The target is a DUF2190 family protein from Nostoc.

Target sequence: MAISYQAQSTVAGVQRAPGYLTVTTAGSIAAGAKSVFIYNAGTKNGIVLGANIVPGQGLSWETTGNDTIGAIAYDPTKDAAATATGTTFWISSLS

Starting binder, a nanobody numbered sequentially along its chain: QVQLQESGGGLVAAGGSLRLSCAASGNISSIRLTGWYRQAPGKERELVASILRSGLPLYADSVKGRFTISRDNAKNTVYLAMASLKPEDTAVYYCAAWRGYLGGISLIILSEPDYWGQGTQVTVSS

Backbone model:
Amino acid sequence: MAISYQAQSTVAGVQRAPGYLTVTTAGSIAAGAKSVFIYNAGTKNGIVLGANIVPGQGLSWETTGNDTIGAIAYDPTKDAAATATGTTFWISSLS
Amino acid sequence: QVQLQESGGGLVAAGGSLRLSCAASGNISSIRLTGWYRQAPGKERELVASILRSGLPLYADSVKGRFTISRDNAKNTVYLAMASLKPEDTAVYYCAAWRGYLGGISLIILSEPDYWGQGTQVTVSS
């Protein structure tokens, strides 16, 4: 098993961990990953690819062969109705 | 139908190590995520670590740097290597598995695994 290291800087000031991003602001995971997991670790809704992700839900992407995953937009600051929320996403990726 | 069988629990002194195993059998092709929950007496179950079929892990903050989750695809077995154990790691550890798959993208409700193991006790003495 390989775990890729990713440096991060977040407004929340969370601790860096290998293969983890902890995010509280909108952003995007760049295209090119082989696998991604986004998990709503907070207590309110957030958005991934325009859809609500409620607390305790995650989305996983997996690929085979030479395929890679496209860019993935996320926003833990609001829900799909544009209501301000303020949640935390845990993001893991493998390149 | 999927069966999950845990093993490797036991009594260990603080600072010690254990490795838990979760062997999956049955119709396992739909399993995309396997992981570990734990439940201490009087507390709710909490996620410890999970691993996608791709090998991508996710760890709870409380165990980062001390626990390592891995998988052996040939044996359909997921392992949790626990090091630097503390008395607060004492709990029943449950293997859990999640179905998923819609063309390589899965919605996973971590609080609602599709399958649970029976649990294995880990006790860390002070």

Nothing here is measured: every structure and every outcome is a computed prediction.

Step 1. How does the binder fare against the target when Leu52 in CDR2 changes to Asn?

Result: It is predicted to fare better, and becomes the running best. Leu52 packs against target Ser60. In a shifted pose, Asn52 lies against target Glu62 and hydrogen-bonds to target Ser35, taking that partner over from binder Ser54. An amide probably suits this polar patch better than a hydrocarbon does.

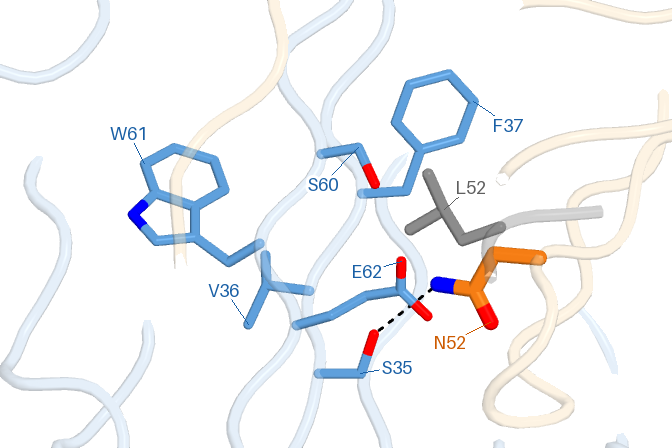
Leu52 to Asn near target Ser35, Ser60 and Glu62, with the old side chain gray, the new one orange and target residues blue. Dashes in these pictures mark polar contacts in a single prediction; the description keeps to bonds found in a majority of the models.

Step 2. Is the variant with Leu56 to Val, in CDR2, worse at binding than the running best?

Result: Yes, it is predicted to be far worse. Leu56 nestles among target Ser35, Val36, Phe37 and the strand from Ser92 to Leu94. With valine, no reliable binding arrangement emerges. The shorter side chain may fill this site too poorly.

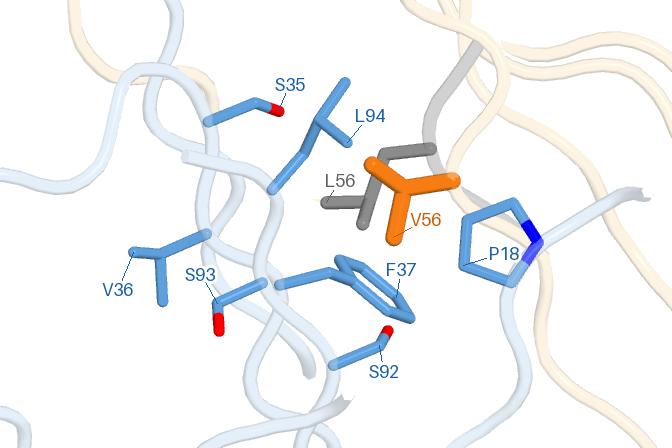
Leu56 to Val, with target Ser35, Phe37, Ser92 and Leu94.

Step 3. Is binding weaker or stronger after Leu107 to Ala in CDR3?

Result: Neither; the prediction is essentially the same, and leucine stays. Leu107 rests on target Gln57, whereas alanine finds no lasting partner. The pose moves, and binder Gly104 loses its backbone bond to target Glu62. The leucine side chain apparently contributes little at this stage.

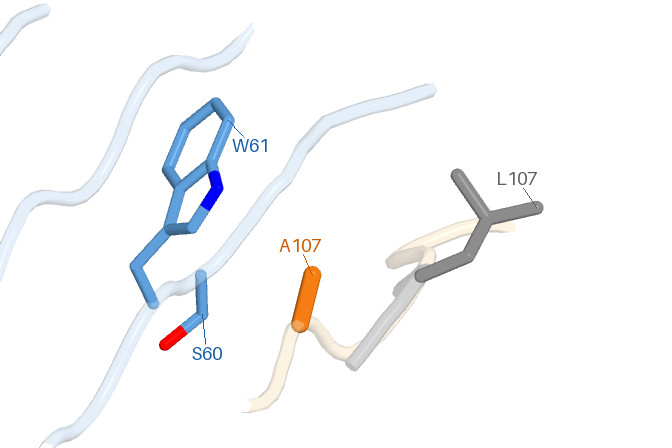
Leu107 to Ala near target Ser60 and Trp61, with the old binder laid onto the new pose.

Step 4. How does Leu56 to Ser, in CDR2, compare with the running best?

Result: It fares far worse in the prediction. Leucine's packing around target Val36, Phe37 and Leu94 gives way to a complex that cannot be placed with confidence. Serine is small and polar, so this site probably needs nonpolar bulk.

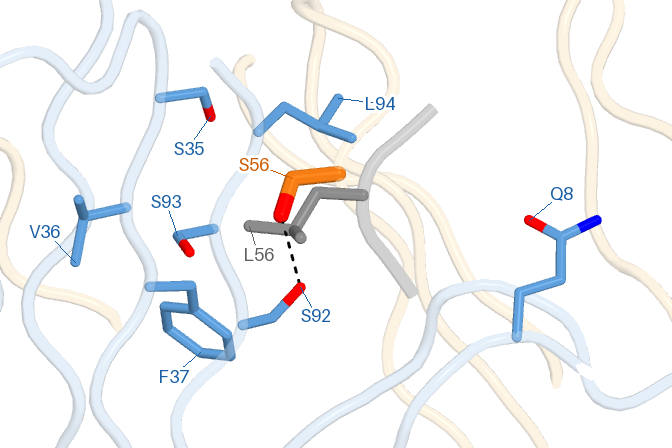
Leu56 to Ser, with target Val36, Phe37, Ser93 and Leu94.

Step 5. Does Ser54 to Asn, in CDR2, make a worse binder than the running best?

Result: No, it is predicted to be better, and is carried forward. Ser54 hydrogen-bonds to target Glu62. Asn54 gives up that bonding but packs against target Ser35 and Glu62 and bonds to the backbone of target Thr63. As the pose shifts, binder Asn52 gains a hydrogen bond to target Ser60, and binder Asp61 trades one with target Tyr20 for one with Trp90. The amide's longer reach and the resettled interface may both help.

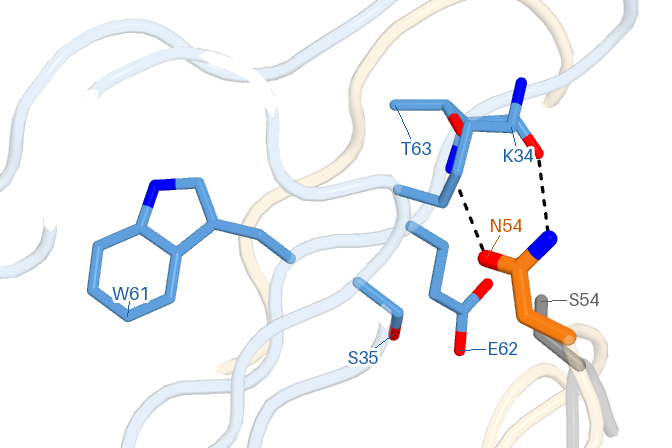
Ser54 to Asn, with target Ser35, Glu62 and Thr63.

Step 6. Does binding fall or rise after Leu110 to Phe in CDR3?

Result: Predicted binding rises greatly, giving a new running best. Leu110 packs on target Phe37 and Gly58, with a backbone-to-backbone hydrogen bond to the latter. Phe110 keeps all of this and also covers target Tyr39 and Leu59. Elsewhere, binder Asn54 gains a bond to target Ser35. A broad ring likely fits the aromatic face of these strands more fully.

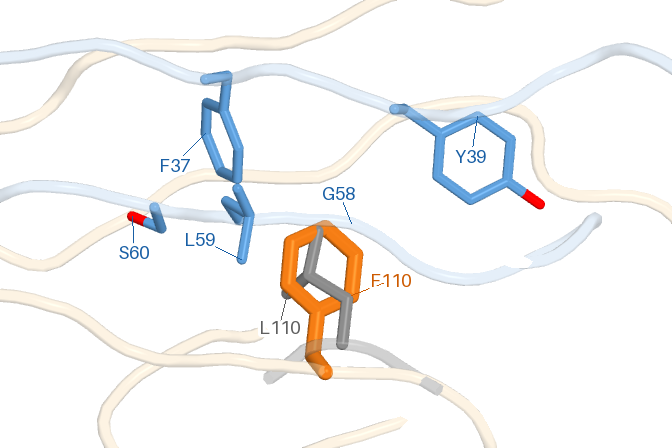
Leu110 to Phe, with target Phe37, Tyr39, Gly58 and Leu59.

Step 7. How does the binder fare with Phe110 to Arg in CDR3?

Result: It is predicted to fare far worse than the running best. Arginine only grazes target Gly56 and Gln57, abandoning the ring's place on target Phe37 and Tyr39. Binder Ile109 takes over the Phe37 contact and the backbone bond to target Gly58, suggesting that the loop slips along the target strand. A charged side chain seems ill suited to this largely nonpolar surface.

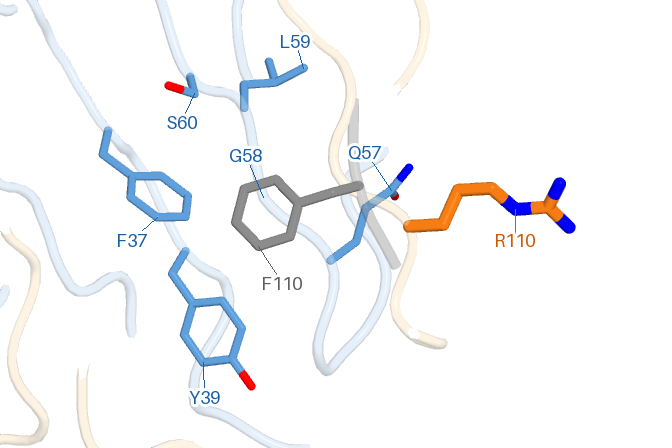
Phe110 to Arg, with target Phe37, Tyr39, Gln57 and Gly58.

Step 8. Is the variant with Pro57 to Leu, in CDR2, worse at binding than the running best?

Result: Yes, predicted binding is worse. Proline packs against target Pro18 and Tyr20, and its backbone bonds to target Ser92. Leucine keeps the bond but loses the packing, while binder Arg53 and Asn54 lose bonds to target Glu62 and Ser35, respectively. Proline's rigid ring may help hold CDR2 in shape.

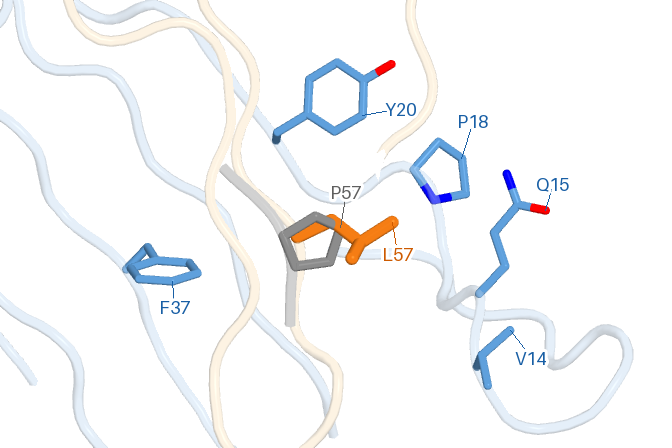
Pro57 to Leu, with target Pro18, Tyr20 and Phe37.

Step 9. Is binding weaker or stronger after Leu33 to Phe in CDR1?

Result: Weaker, by prediction. Both side chains pack on target Phe37, and the ring also reaches target Ser60. However, binder Arg53 and Asp61 lose hydrogen bonds to target Glu62 and Trp90, respectively. The extra bulk may nudge the rest of the interface out of place.

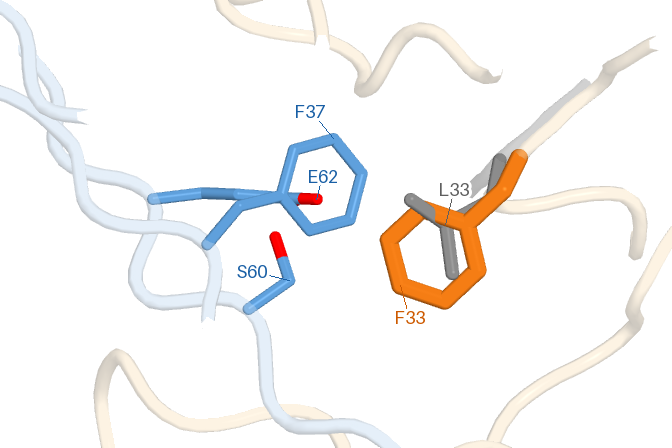
Leu33 to Phe, with target Phe37, Ser60 and Glu62.

Step 10. How does Asn52 to Gln, in CDR2, fare beside the running best?

Result: It is expected to fare worse. Glutamine retains the hydrogen bonds to target Ser35 and Ser60, and adds others to the backbone of target Val36 and Trp61. Nearby binder Asn54, though, loses its packing on target Ser35 and its bond to target Thr63. The longer side chain may gain its bonds at that neighbour's expense.

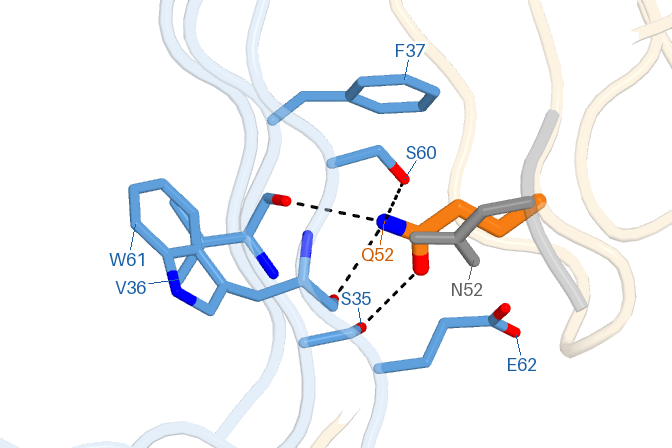
Asn52 to Gln, with target Ser35, Val36, Ser60 and Trp61.

Step 11. Does Tyr59 to Glu, in CDR2, bind less well than the running best?

Result: Yes, the prediction is worse. Tyr59 packs against target Tyr20, whereas glutamate merely brushes target Tyr20 and Trp90. Binder Asp61 also stops packing on target Thr22. A carboxylate is probably a poor replacement for a ring beside these aromatic residues.

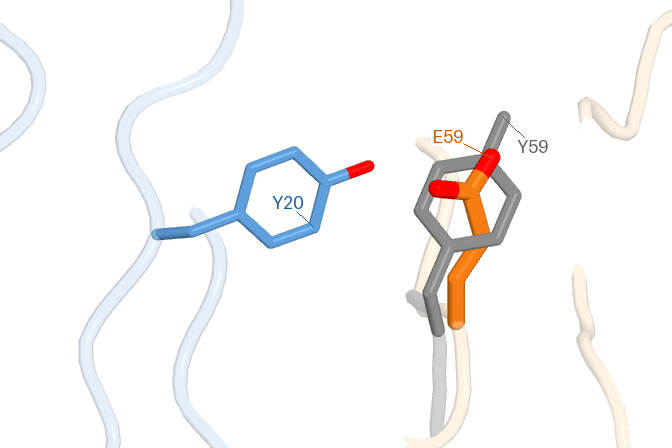
Tyr59 to Glu, with target Tyr20.

Step 12. Does binding fall or rise after Asn52 to Leu in CDR2?

Result: Predicted binding falls sharply. Leucine, the starting residue, packs on target Phe37, Ser60 and Glu62, but its side chain cannot make asparagine's hydrogen bonds to target Ser35 and Ser60. Binder Asn54 again loses its bond to target Thr63. Together with glutamine, this suggests that both polarity and length matter here.

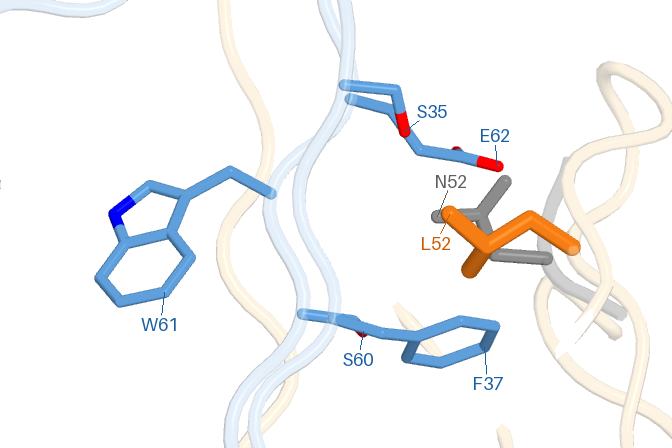
Asn52 to Leu, with target Ser35, Phe37, Ser60 and Glu62.

Step 13. How does the binder fare with Ile109 to Val in CDR3?

Result: It is predicted to fare about as well as the running best, which keeps isoleucine. Either residue packs against target Gln57 and Leu59. Both are branched and comfortable in a strand, and isoleucine's extra carbon appears dispensable.

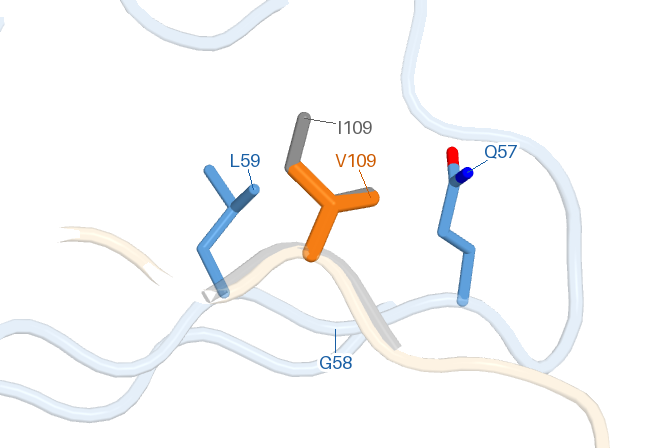
Ile109 to Val, with target Gln57, Gly58 and Leu59.

Step 14. Is the variant with Leu33 to Val, in CDR1, worse at binding than the running best?

Result: No, they are comparable in the prediction, and the substitution is not kept. Valine still packs on target Phe37, and the hydrogen bonds lost with phenylalanine survive. This position seems to tolerate shrinking more readily than growing.

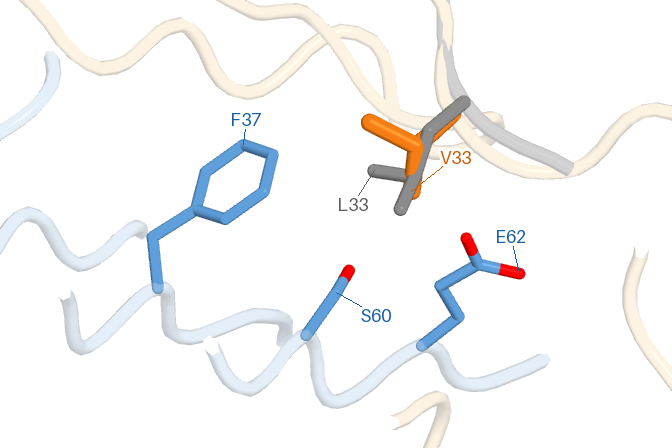
Leu33 to Val, with target Phe37, Ser60 and Glu62.

Step 15. Is binding weaker or stronger after Leu56 to Val in CDR2, now made on the current running best?

Result: It is predicted to be weaker. This time valine has a defined place against target Ser35, Ser92 and Leu94, but it misses leucine's contacts with target Pro18, Val36, Phe37 and Ser93. The substitutions adopted since step 2 may cushion the loss, yet the site still appears to need leucine's reach.

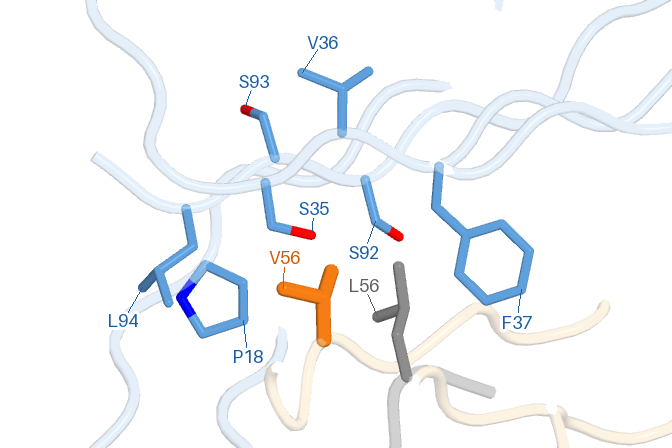
Leu56 to Val, with target Pro18, Ser35, Phe37, Ser92 and Leu94.

Step 16. How does Ser111 to Asp, in CDR3, compare with the running best?

Result: The two are predicted to fare about equally, so serine remains. Both residues lie against target Gln57, which offers no charge for aspartate to pair with. Binder Asn54 loses its bond to target Ser35 without evident cost.

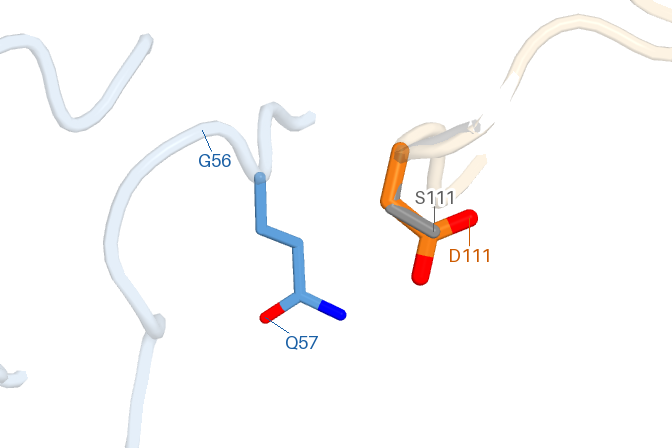
Ser111 to Asp, with target Gly56 and Gln57.

Step 17. Does Pro57 to Trp, in CDR2, make a worse binder than the running best?

Result: Yes, far worse by prediction. Like proline, tryptophan packs on target Pro18 and Tyr20 and keeps the backbone bond to target Ser92. Binder Tyr59 comes away from Tyr20, and binder Asn54 loses its bond to target Ser35. These changes hardly explain so large a drop; crowding or the loss of proline's rigidity may contribute.

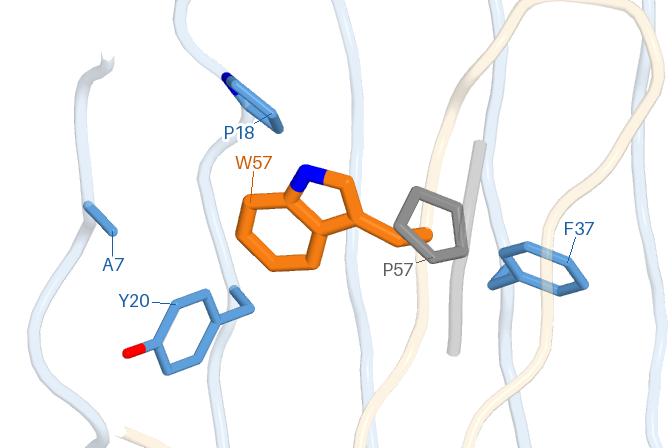
Pro57 to Trp, with target Pro18, Tyr20 and Phe37.

The best design overall comes from step 6 and carries Leu52 to Asn, Ser54 to Asn and Leu110 to Phe. It is predicted to bind far better than the start, with a confidently modelled interface.

Final sequence: QVQLQESGGGLVAAGGSLRLSCAASGNISSIRLTGWYRQAPGKERELVASINRNGLPLYADSVKGRFTISRDNAKNTVYLAMASLKPEDTAVYYCAAWRGYLGGISLIIFSEPDYWGQGTQVTVSS

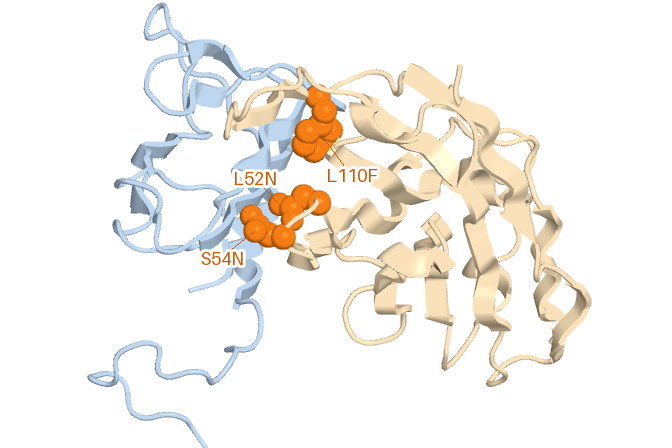
The final complex, with the target pale blue, the binder pale orange and the side chains that differ from the start as orange spheres.

The predictions favor a binder that covers the target's aromatic face around Phe37, Tyr39 and Trp90 while pairing its CDR3 backbone with target Gly58, Ser60 and Glu62. On the binder, they favor an aromatic ring at 110, leucine at 56, proline at 57 and tyrosine at 59. At the polar patch formed by target Ser35, Ser60, Glu62 and Thr63, they favor short amides at binder positions 52 and 54. Binder Leu58 on the aromatic face and the salt bridge from binder Arg32 to target Glu62 appear in both the starting and final models, but are untested.

The substitutions tried suggest some freedom at binder positions 107, 109 and 111, and room for either leucine or valine at 33. The predictions argue against charge in place of the rings at 59 and 110, smaller residues at 56, bulkier ones at 33 and 57, and a longer or nonpolar side chain at 52, even one that adds contacts of its own.